The target was methylated-DNA--[protein]-cysteine S-methyltransferase.

Target sequence: MALTEFQQLVYEKTQEIPRGMVSTYKEIAAAIGRPKAVRAVGSALNKNPTPIAVPCHRVVRSDLSLGGFSKGVEMKKRLLESEGVIIVGNRVKARVYRF

Starting antibody Fv, numbered sequentially along each chain (H: marks heavy, L: marks light, and target residues have no prefix): VH: EVQLVESGGGLVQPGGSLRLSCAASGLTLKIYQTRWVRQAPGKGLEWVSLIRLLGKTGYADSVKGRFIISRHNSKNILYLQMNSLRAEDTAVYFCARSLVVGYLDVWGQGTAVTVSA VL: DIQLTQSPSFLSASVGDRVTITCRASQGIDYNLAWYQQKPGRAPKLLIYAAFFLASGVPSRFSGSGSGTVFTLTISSLQPEDFATYYCQQFGVRTDTFGQGTKLEIK

Here is the predicted structure of the unmutated complex.
Amino acid sequence: MALTEFQQLVYEKTQEIPRGMVSTYKEIAAAIGRPKAVRAVGSALNKNPTPIAVPCHRVVRSDLSLGGFSKGVEMKKRLLESEGVIIVGNRVKARVYRF
Amino acid sequence: EVQLVESGGGLVQPGGSLRLSCAASGLTLKIYQTRWVRQAPGKGLEWVSLIRLLGKTGYADSVKGRFIISRHNSKNILYLQMNSLRAEDTAVYFCARSLVVGYLDVWGQGTAVTVSA
Amino acid sequence: DIQLTQSPSFLSASVGDRVTITCRASQGIDYNLAWYQQKPGRAPKLLIYAAFFLASGVPSRFSGSGSGTVFTLTISSLQPEDFATYYCQQFGVRTDTFGQGTKLEIK
């Protein structure tokens, strides 16, 4: 399966998000030089061939709502909670990691 | 069908320089992270350098300031410029690419560098 | 820099045995660990990525486990073709590290 340059940029940037922190689709889009491509970042992360190693579960919406996840929102919540991220309802209680 | 082929190894005196090349076929280097990894005779693997998609680089402390990794996108070649060579740089040098992030799933066969007076 | 220490450095075992190799990181590395097999005179071959997942074409007798600082590679039923040296590798944003290797010999 061939990955695109855009996907690889998204995955490489997502790798930088530390355990126990989150970032946003918007922050990733900006950091890879594609600030208008926020929905495309979401699509790329949903197609992530190596979940966990590329920590797409650490990427949330700008309003800190969880957003989607290829393995379902409950799994995303569980992964974040196992990393020490506090979640109330559908929103994370964390500082956003800036690149 | 995907291949990495290293070249440019040889015998060189301490203080000398060599440039290693890694030619890629069946893949486009600019969309993958790539690494140089070396192995001294009878020893284990040692990471040397990496280059990321947007050109950020990293180096092992043992080579920092002496080695320069670069990539020529249109030629599809990864380079390692090795300067101020020392006896401890003697090794087989592999280039490797990762499919995603840092997992090295494609390796070349290596090119031997010997640094000896 | 992150150090990876493998144990044991050398292992001798019989065909059919279950063997386990451990890799310890000097600090937490999440799941950013891979395992490689290298036979004499050859380039390394990726076995396990993200601590758990088998690389393409790797037999199911190989498995990986662990997270954080302690990781294991297990071969559930050793085959003659498994004699080799095994390396763990961690990767970060700008640096990688390999363990010192574990040489596995078949009795």
């Amino acid at each position: 399966m061939a990955l695109t340059e855009f996907q690889q940029l998204v995955y490489e940037k997502t790798q930088e998000i530390p355990r126990g922190m989150v970032s946003t689709y918007k922050e990733i889009a900006a950091a890879i030089g594609r600030p208008k491509a926020v929905r495309a970042v979401g699509s790329a992360l949903n197609k992530n061939p190596t979940p966990i190693a590329v920590p797409c579960h650490r990427v949330v919406r700008s309003d800190l709502s969880l957003g989607g996840f290829s393995k379902g929102v409950e799994m995303k919540k569980r992964l974040l909670e196992s990393e020490g991220v506090i979640i109330v309802g559908n929103r994370v209680k964390a500082r956003v990691y800036r690149f | 069908e995907v291949q990495l082929v290293e070249s440019g190894g040889g015998l060189v005196q301490p203080g000398g320089s060599l440039r290693l090349s890694c030619a890629a076929s069946g893949l486009t280097l600019k969309i993958y992270q790539t690494r140089w990894v070396r192995q001294a005779p009878g020893k284990g693997l040692e990471w040397v350098s990496l280059i990321r998609l947007l050109g950020k680089t990293g180096y092992a402390d043992s080579v920092k300031g002496r080695f320069i990794i670069s990539r020529h996108n249109s030629k599809n070649i990864l380079y390692l410029q090795m300067n101020s060579l020392r006896a401890e740089d003697t090794a087989v040098y592999f280039c490797a690419r990762s499919l995603v992030v840092g997992y090295l799933d494609v390796w070349g066969q290596g090119t031997a560098v010997t640094v000896s007076a | 820099d992150i150090q990876l220490t493998q144990s044991p450095s050398f292992l001798s075992a019989s065909v059919g045995d279950r063997v386990t190799i451990t890799c310890r990181a000097s600090q937490g590395i999440d799941y950013n660990l891979a395992w490689y097999q290298q036979k004499p005179g050859r380039a390394p071959k990726l076995l396990i990525y993200a601590a758990f997942f088998l690389a393409s074409g790797v037999p199911s007798r190989f498995s990986g486990s662990g997270s954080g600082t302690v990781f294991t590679l297990t071969i559930s039923s050793l085959q003659p073709e498994d004699f080799a040296t095994y390396y763990c590798q961690q990767f970060g944003v700008r640096t990688d590290t390999f363990g010192q290797g574990t040489k596995l010999e078949i009795k």

All structures and effects described here came from a prediction model rather than measurement, and real binding may differ.

## Candidate 1: H:I31N

For H:I31N, in CDR-H1, the model predicted impaired binding. The isoleucine had rested against E5 and hydrogen-bonded to Q8 through its backbone, whereas the asparagine lay against A2. H:L99 and H:V100 picked up contact with L3, but H:L99 lost its backbone bond to Q8, and H:Q33 and H:L53 no longer pressed against E12. The short polar side chain seemed to loosen the fit along this helix. The starting design remained the baseline.

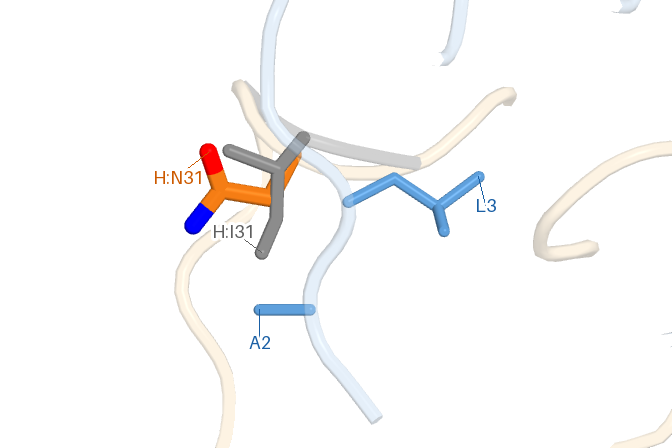
H:I31N near A2 and L3, with the old binder laid onto the new pose, the old side chain gray, the new one orange and target residues blue. Dashes in these pictures mark polar contacts in a single prediction; only those that persist from model to model count as bonds in the text.

## Candidate 2: H:K56R

Incorporating H:K56R, in CDR-H2, was predicted to leave affinity about the same. The lysine had sat close to the like charge of K13, and the arginine made no lasting contact with the target. Escaping that possible repulsion brought no evident benefit, and the swap was not kept.

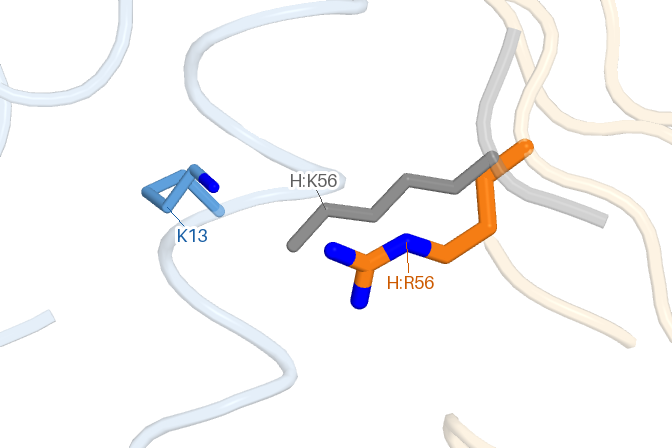
H:K56R and target residue K13.

## Candidate 3: H:L54D and H:L99F

With H:L54D in CDR-H2 and H:L99F in CDR-H3, the predicted interface was better than the baseline's. H:L54 had leaned on L9. The aspartate instead formed a salt bridge with K13 and a backbone hydrogen bond to E12, though it also came near the negative charges of E12 and E16. H:F99 kept the backbone bond to Q8 and added contact with M1.

Nearby, H:R52 settled against E16, H:V100 against L3 and H:V101 against V54. Lost were the bond from H:I31 to Q8 and the close packing of H:Q33 with E12 and of L:D30 with R19. Pairing an acid with K13 was a plausible source of the gain, but this candidate could not separate the swaps. Both entered the baseline.

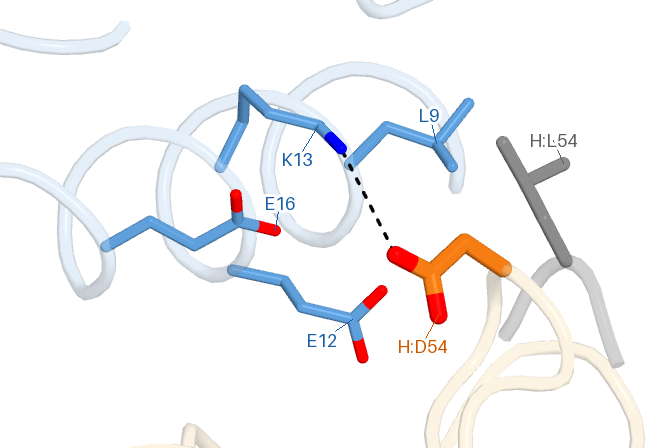
H:L54D among L9, E12, K13 and E16.

## Candidate 4: H:I31K and H:R52G

Together, H:I31K and H:R52G likely made a far looser binder than the baseline. H:I31 had contacted E5, and H:R52, in CDR-H2, had lain along E12 and E16 and formed salt bridges with both. The model could not place this variant reliably, so its new contacts were unknown. Glycine removed the side chain serving those glutamates and may have made the loop more flexible, but the lysine could also have contributed. Neither swap was kept.

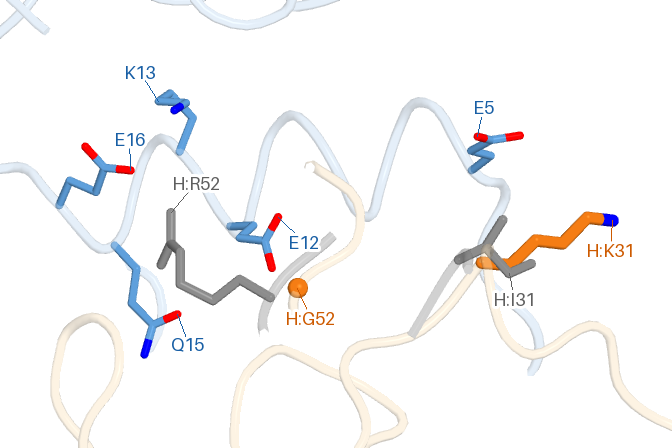
H:R52G and H:I31K with E5, E12, K13, Q15 and E16.

## Candidate 5: H:R52H

With H:R52H alone, binding was expected to decrease relative to the baseline. Histidine still touched E12, but the salt bridges and the contact with E16 disappeared. Being shorter and mostly uncharged at neutral pH, it was probably a poor partner for the glutamates, and relief from the arginine's closeness to K13 did not compensate. H:R52 stayed.

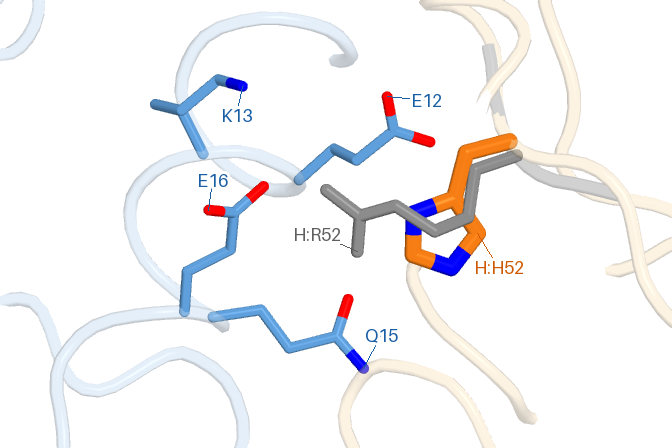
H:R52H beside E12, K13, Q15 and E16.

## Candidate 6: H:F99W and H:V101Y

The CDR-H3 swaps H:F99W and H:V101Y rendered the binder much less potent in the prediction. The tryptophan preserved the backbone bond to Q8 and lay against P49 and T50 instead of M1. The tyrosine retained the valine's contacts with Q15 and V54 and added A53. These contacts did not explain the drop. The larger rings may have strained the loop's fit, though neither could be blamed individually. The baseline was unchanged.

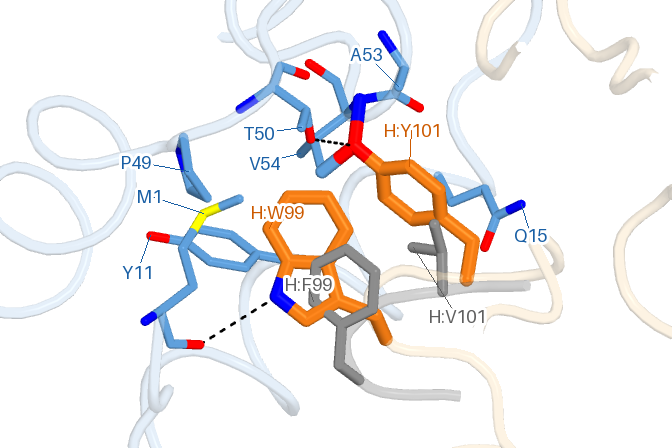
H:V101Y and H:F99W with M1, Y11, Q15, P49, T50, A53 and V54.

## Candidate 7: L:N32R

The model's verdict on L:N32R, in CDR-L1, was improved binding. The asparagine had only grazed I52 and A53, while the arginine made firm contact with A53. No salt bridge appeared, so the benefit plausibly came from the longer side chain reaching this nonpolar loop. Although H:R52 lost its close packing with E16, the swap was carried forward.

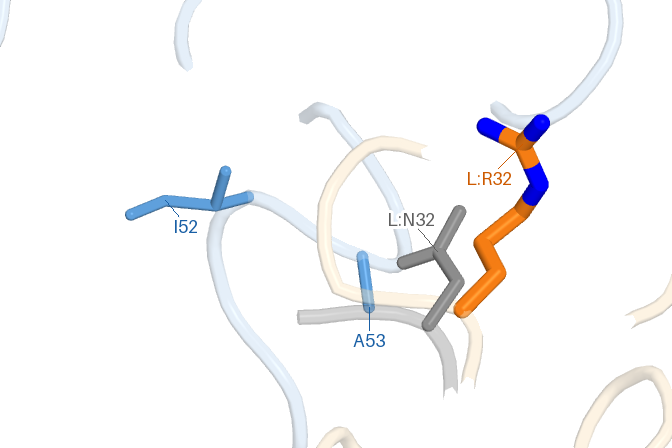
L:N32R next to I52 and A53.

## Candidate 8: L:F53K

Introducing L:F53K, in CDR-L2, was predicted to boost affinity. The phenylalanine had made only glancing contact with P49. The lysine hydrogen-bonded to that residue's backbone, and H:R52 again lay against E16. A flexible donor apparently suited the proline's carbonyl better than a ring that contributed little. L:K53 joined the baseline.

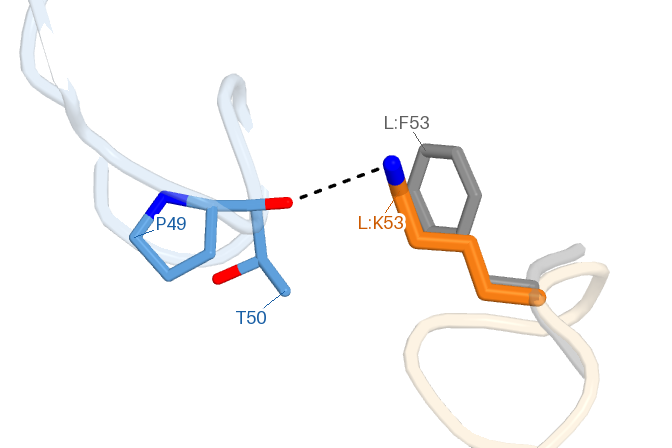
L:F53K near P49 and T50.

## Candidate 9: H:Y103F

The modelled interface for H:Y103F, in CDR-H3, was likely better than that of the baseline. By this stage the tyrosine only brushed T50 and A53, whereas the phenylalanine sat snugly against both. H:Q33 also gained a hydrogen bond to Q15. Removing the hydroxyl probably let the ring settle onto the methyl groups of these loop residues without burying a polar group. This candidate became the baseline.

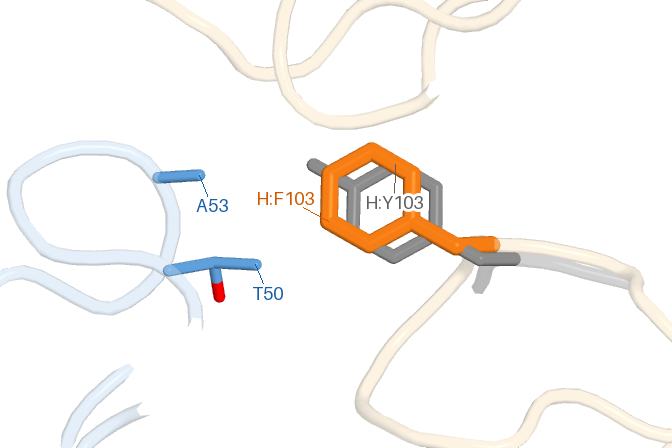
H:Y103F with T50 and A53.

## Candidate 10: L:Y49V

The framework swap L:Y49V likely left binding neither appreciably tighter nor looser. The tyrosine had rested on T50, which the smaller valine scarcely reached, while H:F99 gained contact with P49. Either the tyrosine's contact mattered little or the new one offset its loss. The baseline kept L:Y49.

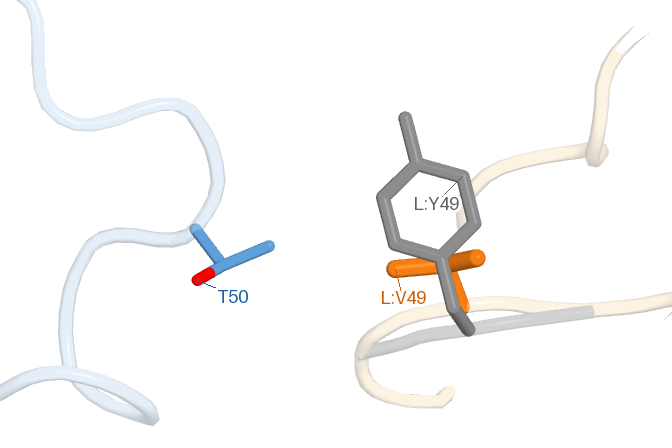
L:Y49V and target residue T50.

## Candidate 11: H:K56R

When H:K56R was tried on the updated baseline, binding was expected to stay about level. The lysine now formed a salt bridge with E16 while remaining near K13, and the arginine did the same. Either basic residue seemed to offer the same balance of attraction and repulsion, so H:K56 stayed.

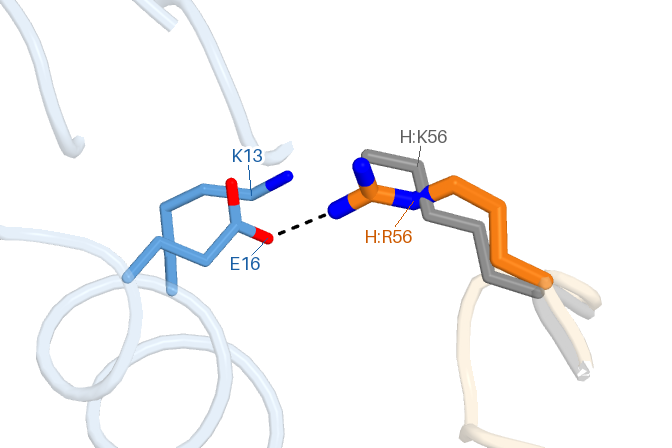
H:K56R with K13 and E16.

## Candidate 12: L:A50L

L:A50L, in CDR-L2, made the binder far less potent in the model. Both alanine and leucine contacted T50, but with leucine present, H:F103 lost its hold on T50 and A53, and L:D30 came away from I52. New backbone bonds from H:I31 to Q8 and from H:V101 to Q15, and contact between H:F99 and L3, did not make up for this. The extra bulk probably crowded its neighbours off the target loop. The alanine was retained.

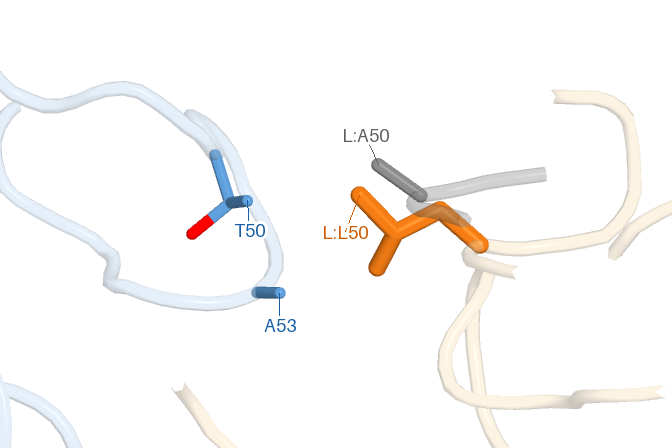
L:A50L beside T50 and A53.

## Candidate 13: H:F99L

For H:F99L, a return to the starting residue, the model predicted essentially unaltered binding. Leucine kept the backbone bond to Q8 and touched M1, as did L:Y49. The aromatic ring thus appeared dispensable. This hinted that H:L54D had mattered more in candidate 3, although the background had since changed. H:F99 remained in the baseline.

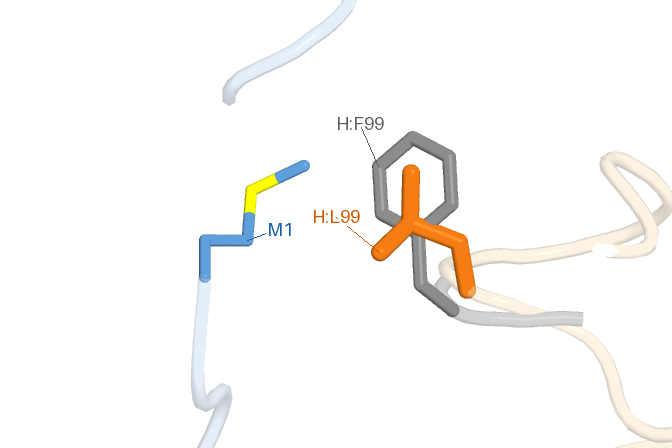
H:F99L near M1.

## Candidate 14: H:F99D

Incorporating H:F99D was predicted to reduce affinity. The aspartate lost the backbone bond to Q8 and only skimmed M1, L3 and Q8. Its neighbour H:V100 lost contact with Y11, although L:K53 gained contact with T50. Since leucine and phenylalanine both supported the bond to Q8, a hydrophobic side chain probably helped seat this part of CDR-H3 in a way a short, charged one could not. The swap was dropped.

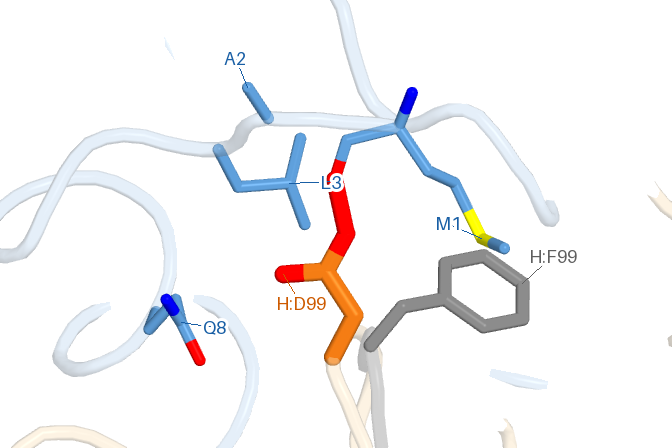
H:F99D with M1, A2, L3 and Q8.

## Candidate 15: H:I31Q

The predicted interface with H:I31Q was about as good as the baseline's. Glutamine lay against E5 just as isoleucine had. Set beside the earlier asparagine, which lost that contact in a different background, this suggested that reaching E5 mattered more than being nonpolar. H:I31 was kept.

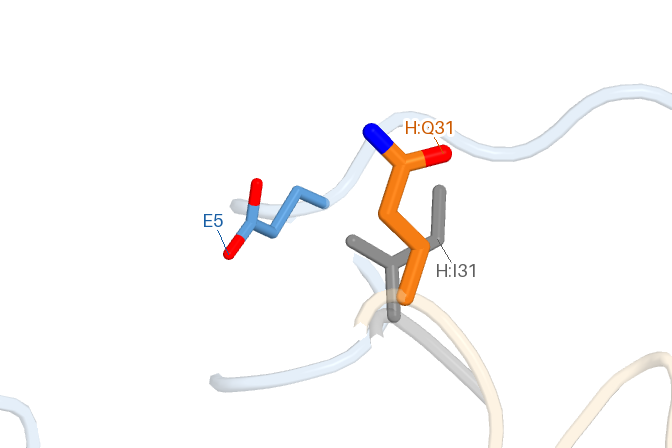
H:I31Q against E5.

## Candidate 16: H:V101S and H:F103L

H:V101S and H:F103L together likely produced a much looser binder than the baseline. Serine traded the valine's packing with Q15 and V54 for a hydrogen bond to Q15. Leucine hardly reached T50 and gave up the ring's contact with A53. The bonds to Q15 from H:Q33 and the backbone of L:G92 also vanished. A new polar contact seemed a poor exchange for so much nonpolar fit, though each swap's share was unresolved. Neither was kept.

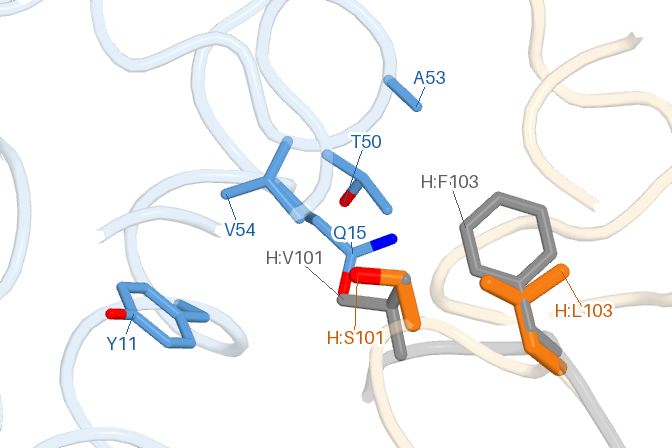
H:V101S and H:F103L with Y11, Q15, T50, A53 and V54.

## The final design and what the predictions favored

The best design overall was candidate 9, carrying H:L54D, H:L99F, H:Y103F, L:N32R and L:F53K. Its interface was modelled with confidence, and it was predicted to bind far better than the starting design.

Final sequence: VH: EVQLVESGGGLVQPGGSLRLSCAASGLTLKIYQTRWVRQAPGKGLEWVSLIRLDGKTGYADSVKGRFIISRHNSKNILYLQMNSLRAEDTAVYFCARSFVVGFLDVWGQGTAVTVSA VL: DIQLTQSPSFLSASVGDRVTITCRASQGIDYRLAWYQQKPGRAPKLLIYAAFKLASGVPSRFSGSGSGTVFTLTISSLQPEDFATYYCQQFGVRTDTFGQGTKLEIK

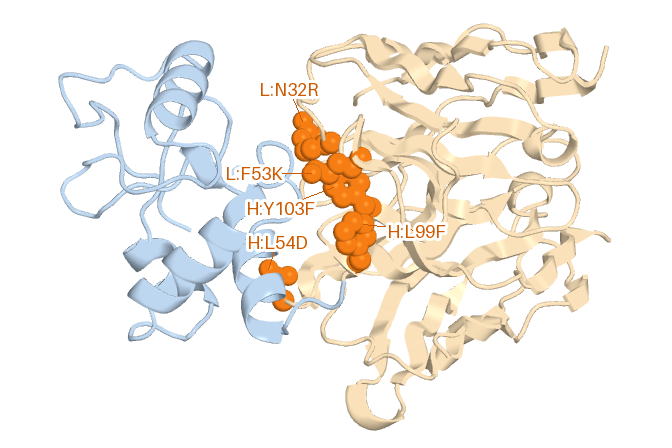
The whole final complex, with the target pale blue, the binder pale orange and the side chains that differ from the start shown as orange spheres.

Along the target helix from E5 to E16, the predictions favored matched charges: a long basic side chain at H:52 for the E12 and E16 patch and, less certainly, an acid at H:54 for K13. H:L53 covered Q8, L9 and E12, while H:Q33 hydrogen-bonded to E12 and Q15. Beyond the helix, L:D30 paired with R19 and R58. These last three binder residues were never varied. Isoleucine or glutamine served at H:31, and leucine or phenylalanine at H:99, whose backbone bonded to Q8.

On the loop from P49 to V54, the predictions favored close, mostly nonpolar fit: phenylalanine at H:103, a small residue at L:50, the reach of arginine at L:32 and probably a compact hydrophobic residue at H:101. A lysine at L:53 supplied a donor for the P49 backbone. L:49 tolerated valine, and H:56 accepted either lysine or arginine.

The predictions argued against losing the arginine at H:52, placing asparagine at H:31 or aspartate at H:99, and adding bulk at L:50. They also disfavored enlarging H:99 and H:101 together, or shrinking H:101 and H:103 together. Added contacts were no guarantee of better predicted binding, particularly when they displaced existing ones.